Interviewer: The site on dynein light chain from Dothideomycetidae combines a strand edge, nonpolar side chains and a helix rich in charges. How does a 63-residue minibinder suit all three?

The target is: MAELEKDIKEKLEPQVKSVDMSEDMQQEAIEVAQEAMDKYNIEKEIAHHIKRTFDERKGATWHCIVGRNFGSFVTHETKHFIYFYLGHCAILLFKTQ

The starting binder is: QSLADAEAFIDLFLEDHPEEKYDIRRTRFIEGGEFYVRVQVRSKGPVPLPKYIEITFKVDLNQ

Predicted starting complex, target first:
Amino acid sequence: MAELEKDIKEKLEPQVKSVDMSEDMQQEAIEVAQEAMDKYNIEKEIAHHIKRTFDERKGATWHCIVGRNFGSFVTHETKHFIYFYLGHCAILLFKTQ
Amino acid sequence: QSLADAEAFIDLFLEDHPEEKYDIRRTRFIEGGEFYVRVQVRSKGPVPLPKYIEITFKVDLNQ
Repeated sequence: MAELEKDIKEKLEPQVKSVDMSEDMQQEAIEVAQEAMDKYNIEKEIAHHIKRTFDERKGATWHCIVGRNFGSFVTHETKHFIYFYLGHCAILLFKTQ
Repeated sequence: QSLADAEAFIDLFLEDHPEEKYDIRRTRFIEGGEFYVRVQVRSKGPVPLPKYIEITFKVDLNQ
């Protein structure tokens, strides 16, 4: 009970700011990001985990940026872009050909 | 801050992409009273892919 409550309280809720991506892929991006933030404390390591996971599952080439103080403007492959927040981390994930 | 974010992106890109086959440009500019860094990654030839990536980071100078 307490362990499950702790996990629920520590699970960050996403704030999707911009998306061009299927609902299934959007949900997967959020879940992989939550997993990455559980495993890693360094933003670059979080970004690396997300990027590698998506390359492996969805094919190359994905790019991921994790930070606190960036806005972005990217050219991406259609239907393969998401920009969202988990806690204080801004996460940009997109695919290029 | 955003300079660190820009360099982290470049570091990760170069893990999978040979540096000698890409031109990487970093441009600092001001627009609408805000500071930005634009990173442009362009393949030098018809291969390798990707051919072009452009990301603009907003810089928060109060960080």

Designer: We can compare mutants, each made from the best design so far. All structures and binding effects here, however believable, are computed rather than measured.

Interviewer: What happens with I to A at binder position 55, plus K to M at 58?

Designer: The pair is expected to hurt. In the binder's third strand, I55 rests against target I65, V74 and F94, while K58 only grazes the target. Alanine probably leaves that nonpolar patch poorly covered, but the mutant has no reliable pose, and neither mutation is isolated.

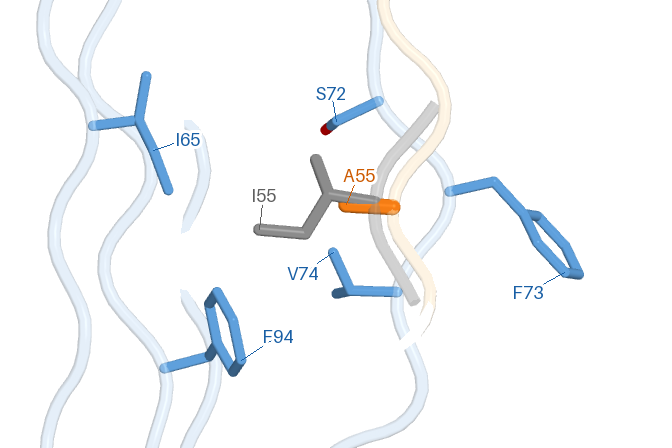
I to A at position 55, overlaid on the earlier pose, with the old side chain gray, the new one orange and target I65, V74 and F94 blue. In every panel, a dashed line is a polar contact in that particular model; the text counts only contacts that most of the models share.

Interviewer: And E to A at position 15, with F to V at 57?

Designer: The calculation disfavors them. Binder E15 hydrogen-bonds to target H48 and forms a salt bridge with R52, while binder F57 lies against target I65 and F70. Smaller side chains could forfeit either set of contacts, though the mutant's placement is too uncertain to tell.

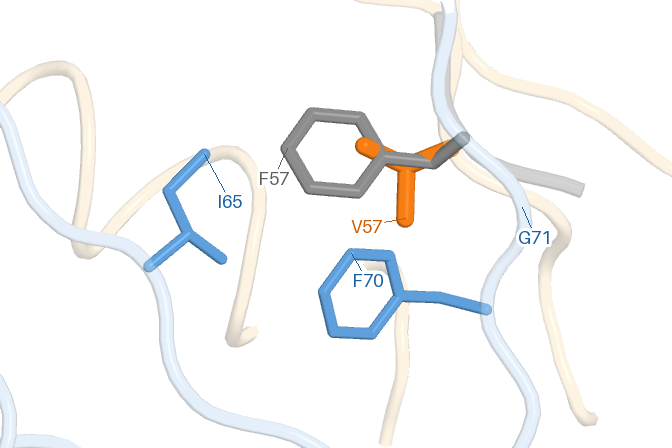
F to V at position 57, with target I65, F70 and G71.

Interviewer: What about L to H at position 49 and K to T at 51?

Designer: They are predicted to improve binding greatly, and this becomes the best design so far. H49 meets target Q97 as leucine does, and T51 brushes target T75, whereas lysine has no steady partner. The binder also shifts, so its Y52 lies against target F73 and pairs backbones with T75. That pairing plausibly outweighs the contacts lost between binder S2, D11 and I55 and target N69, K44 and F94, respectively. Both mutations carry forward and share the credit.

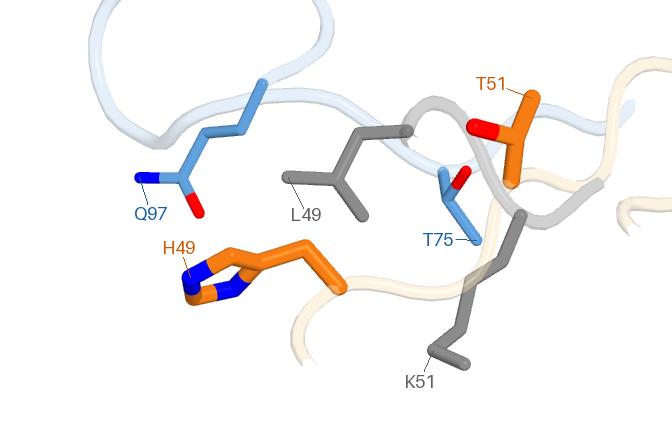
L to H at position 49 and K to T at 51, with target T75 and Q97 and the old binder overlaid on the new pose.

Interviewer: From there, H to Q at position 49 and T to L at 56?

Designer: That is predicted to impair binding. Position 49 still touches target Q97, and position 56 keeps its backbone hydrogen bond to target G71, so the contacts leave the decline unexplained.

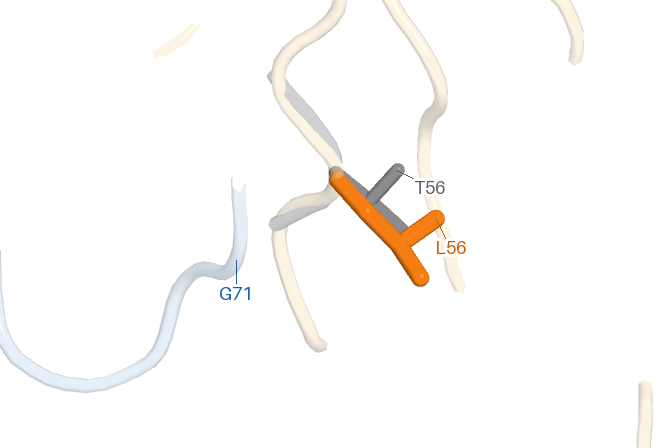
T to L at position 56, with target G71.

Interviewer: How about Y to L at position 52 and F to L at 57?

Designer: This mutant is strongly disfavored by the calculation. L52 preserves the tyrosine's contacts with target F73 and T75. L57 keeps target F70 but loses I65, and binder L12 comes away from target K44. Leucine may cover less surface than the rings do, though the blame cannot be divided.

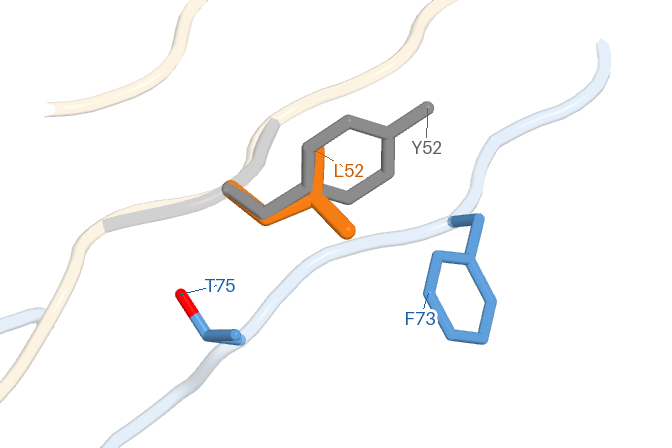
Y to L at position 52, with target F73 and T75.

Interviewer: What does A to W at position 8 do?

Designer: It is expected to hurt. A8, in the binder's first helix, sits against target K44. Tryptophan reaches target A47 as well, but binder D11 loses its salt bridge to K44, and binder L12 loses both K44 and A47. The large ring seems to displace its neighbors.

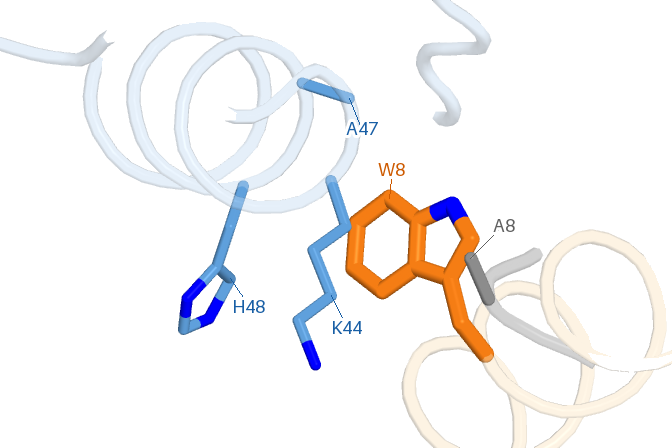
A to W at position 8, with target K44, A47 and H48.

Interviewer: And L to W at position 12, with I to W at 55?

Designer: Together they are predicted to be very damaging. In the best design so far, L12 nestles against target K44, A47 and H48, and I55 against target I65 and F70. No dependable pose emerges for the mutant, so crowding by the tryptophans is only an inference.

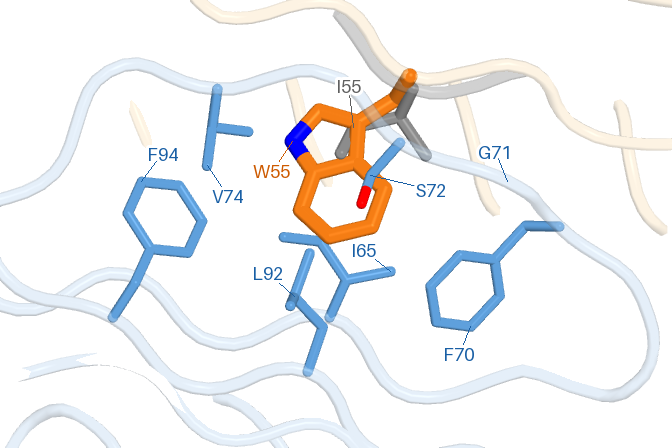
I to W at position 55, overlaid on the earlier pose, with target I65, F70, V74 and F94.

Interviewer: What about I to V at position 53?

Designer: The calculation disfavors it. This strand isoleucine touches target H63, V74 and F94. Valine, one carbon smaller, keeps V74 and F94 but misses H63, suggesting that the extra reach matters.

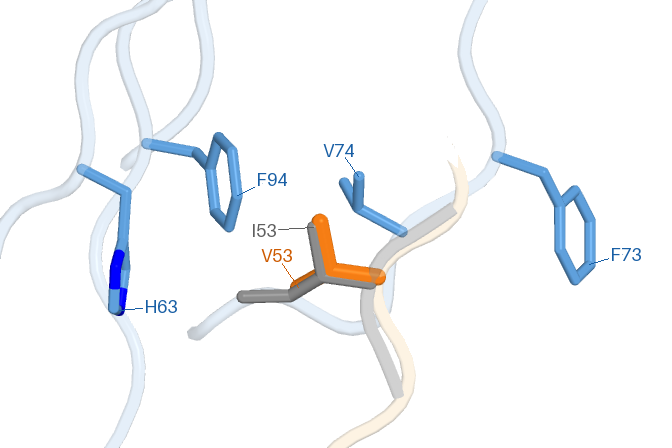
I to V at position 53, with target H63, V74 and F94.

Interviewer: Take D to E at position 16, with F to Y at 57.

Designer: Those are predicted to impair binding. Either acid at 16 forms a salt bridge with target K51 and sits near the like-charged D55. Y57 retains target F70 but loses I65, perhaps because its hydroxyl suits that nonpolar spot poorly. Binder D11 and L12 also lose contacts with the target helix, so the cause remains open.

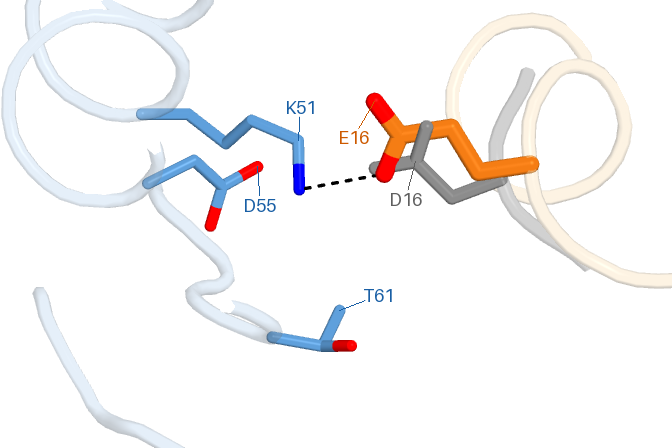
D to E at position 16, with target K51, D55 and T61.

Interviewer: And E to D at both positions 15 and 54?

Designer: That is expected to hurt a great deal. Position 15 trades its hydrogen bond to target H48 for a salt bridge with R52. Binder L12 moves from target K44 and A47 to K51, and binder D11 loses its bridge to K44. Position 54 keeps its packing and backbone bond with target F73. The helix may be seated less well, or aspartate may suit the strand poorly.

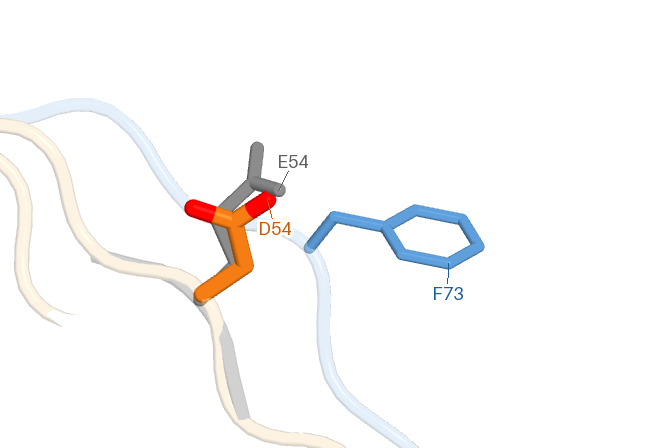
E to D at position 54, with target F73.

Interviewer: Suppose I to V at position 53 comes with E to I at 54?

Designer: The calculation disfavors that heavily. V53 again misses target H63, while I54 keeps the glutamate's contacts with target F73. Since valine alone costs less, the mutation at 54 probably adds harm, for reasons the contacts do not show.

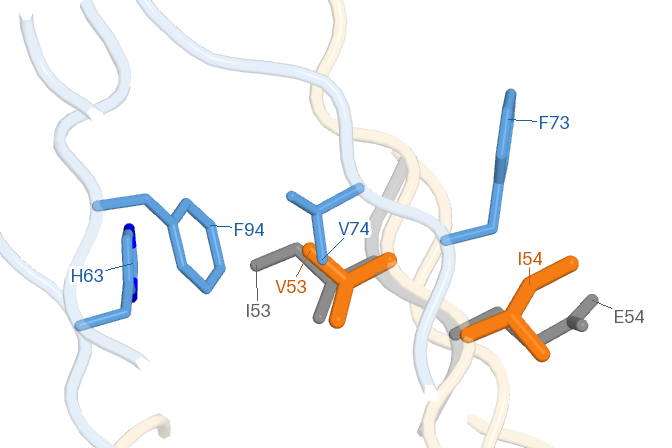
I to V at position 53 and E to I at 54, with target H63, F73, V74 and F94.

Interviewer: What of F to N at position 57 alone?

Designer: It is predicted to be damaging. Asparagine touches target F70 but not I65, and neighboring binder K58 loses its backbone bond to target N69. The phenyl ring apparently spans I65 and F70, which may steady this end of the strand.

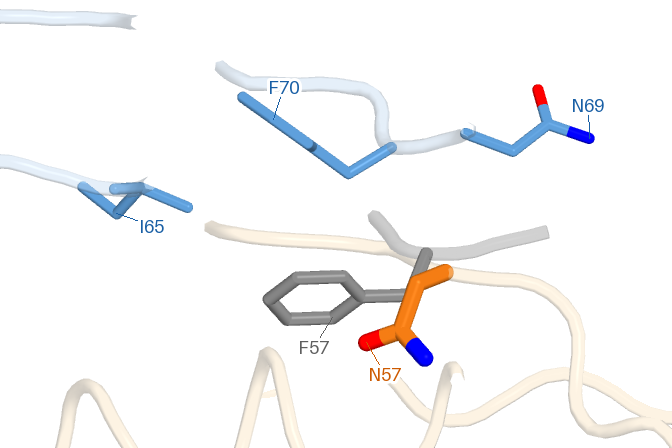
F to N at position 57, with target I65, N69 and F70.

Interviewer: How do F to Q at position 9 and K to L at 58 fare?

Designer: They are predicted to be advantageous, and both join the best design so far. Where F9 leans on target I65, Q9 lies against target K44 and hydrogen-bonds to the backbone of V66. Binder Q1 also bonds to that backbone, and binder D5 to the backbone of K44. L58 keeps the lysine's contacts with target N69. The new polar bonds may outweigh contacts lost by binder D11, L12 and E15, but neither mutation can be credited alone.

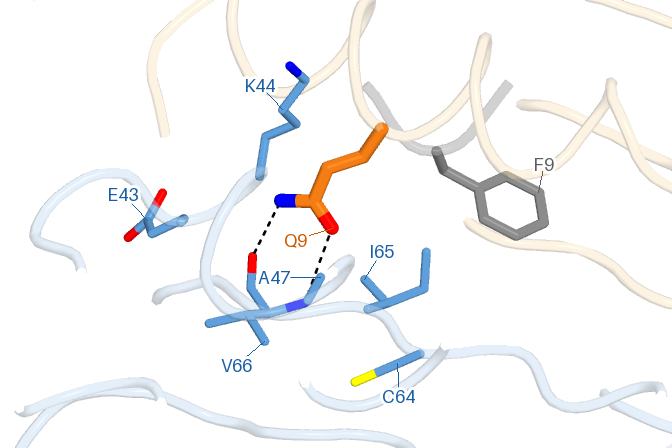
F to Q at position 9, with target K44, I65 and V66.

Interviewer: On that design, F to T at position 13?

Designer: It is expected to help, so it carries forward too. This helix position gives up its contact with target H63 and merely skims I65. Meanwhile, binder I53 regains H63, binder Y52 regains target F73, and binder I55 meets target S72. Removing the ring may let the strand settle closer.

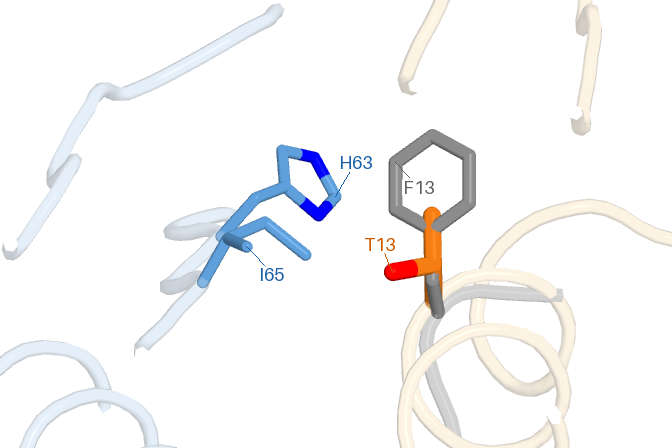
F to T at position 13, with target H63 and I65.

Interviewer: And D to R at position 5, with Y to V at 52?

Designer: They are predicted to impair binding severely. Although binder D5 lies near the like-charged target E43, it touches K44 and bonds to its backbone. Binder Y52 engages target F73 and T75. Arginine's side chain cannot accept a hydrogen bond as aspartate's does, and valine offers less surface, but without a trustworthy pose either explanation is tentative.

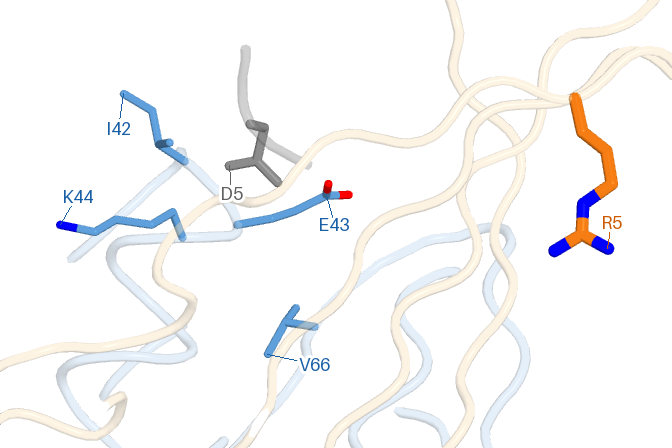
D to R at position 5, overlaid on the earlier pose, with target E43, K44 and V66.

Interviewer: What about A to E at position 8?

Designer: That is predicted to be tolerated, with essentially no change, so alanine stays. Both residues rest against target K44, and no salt bridge appears despite the opposite charges. Flexible glutamate presumably fits where tryptophan's ring intrudes.

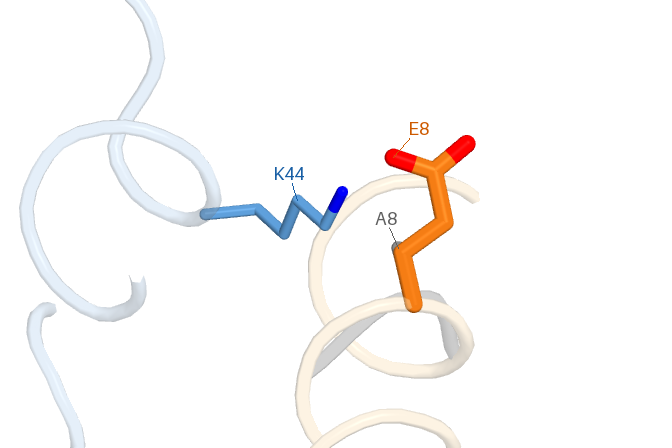
A to E at position 8, with target K44.

Interviewer: Consider D to P at position 16 and F to H at 57.

Designer: This mutant is disfavored by the calculation. Proline loses the salt bridge to target K51 and the contact with T61, while histidine keeps target F70 without I65. Binder T13 picks up target K51 and H63, but binder Q1 and A8 lose contacts. Either mutation could be responsible.

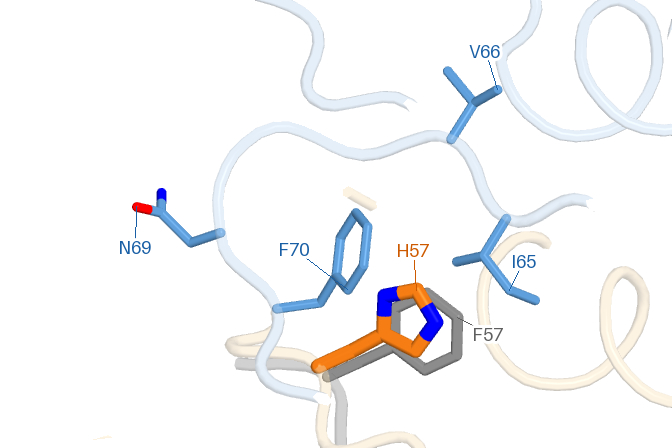
F to H at position 57, with target I65 and F70.

Interviewer: And Q to W at position 9, with H to Q at 17?

Designer: They are expected to hurt badly. W9 touches target I65 but gives up K44 and the bond to V66, and binder Q1 and D5 lose their bonds to the target backbone too. Loop position 17 only swaps a faint contact with target H63 for one with T61. The lost polar network is the likelier cause, though it is not isolated.

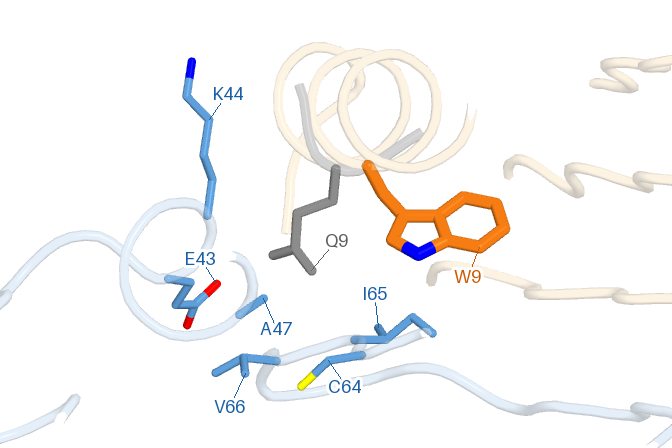
Q to W at position 9, with target K44, I65 and V66.

Interviewer: Which design is best overall?

Designer: The one that adds Q9, T13, H49, T51 and L58 to the start. It is strongly favored over the starting binder, and its interface is predicted with confidence.

Its sequence is: QSLADAEAQIDLTLEDHPEEKYDIRRTRFIEGGEFYVRVQVRSKGPVPHPTYIEITFLVDLNQ

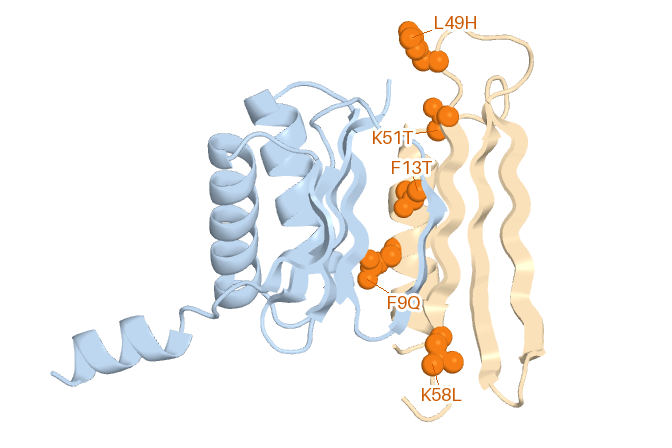
The whole final complex, with the target pale blue, the binder pale orange and side chains that differ from the start as orange spheres.

Interviewer: So what does this target want from a binder?

Designer: The predictions favor a strand whose backbone at positions 52, 54, 56 and 58 pairs with target T75, F73, G71 and N69. Between those, they favor well-fitted nonpolar side chains: I53 against target H63, V74 and F94, I55 against I65 and S72, and F57 across I65 and F70. H49 and T51 are favored as a pair leading into that strand.

On the binder's helix, the preferred arrangement is more polar. D5 and Q9 bond to the target backbone, D16 pairs with target K51, L12 rests on target H48, and threonine is preferred to phenylalanine at 13.

The predictions argue against tryptophan at 8, shortening I53 and replacing F57. With less certainty, because those mutations come in pairs, they also discourage tryptophan at 9, 12 or 55 and replacing Y52 or E54, even where the backbone pairing survives.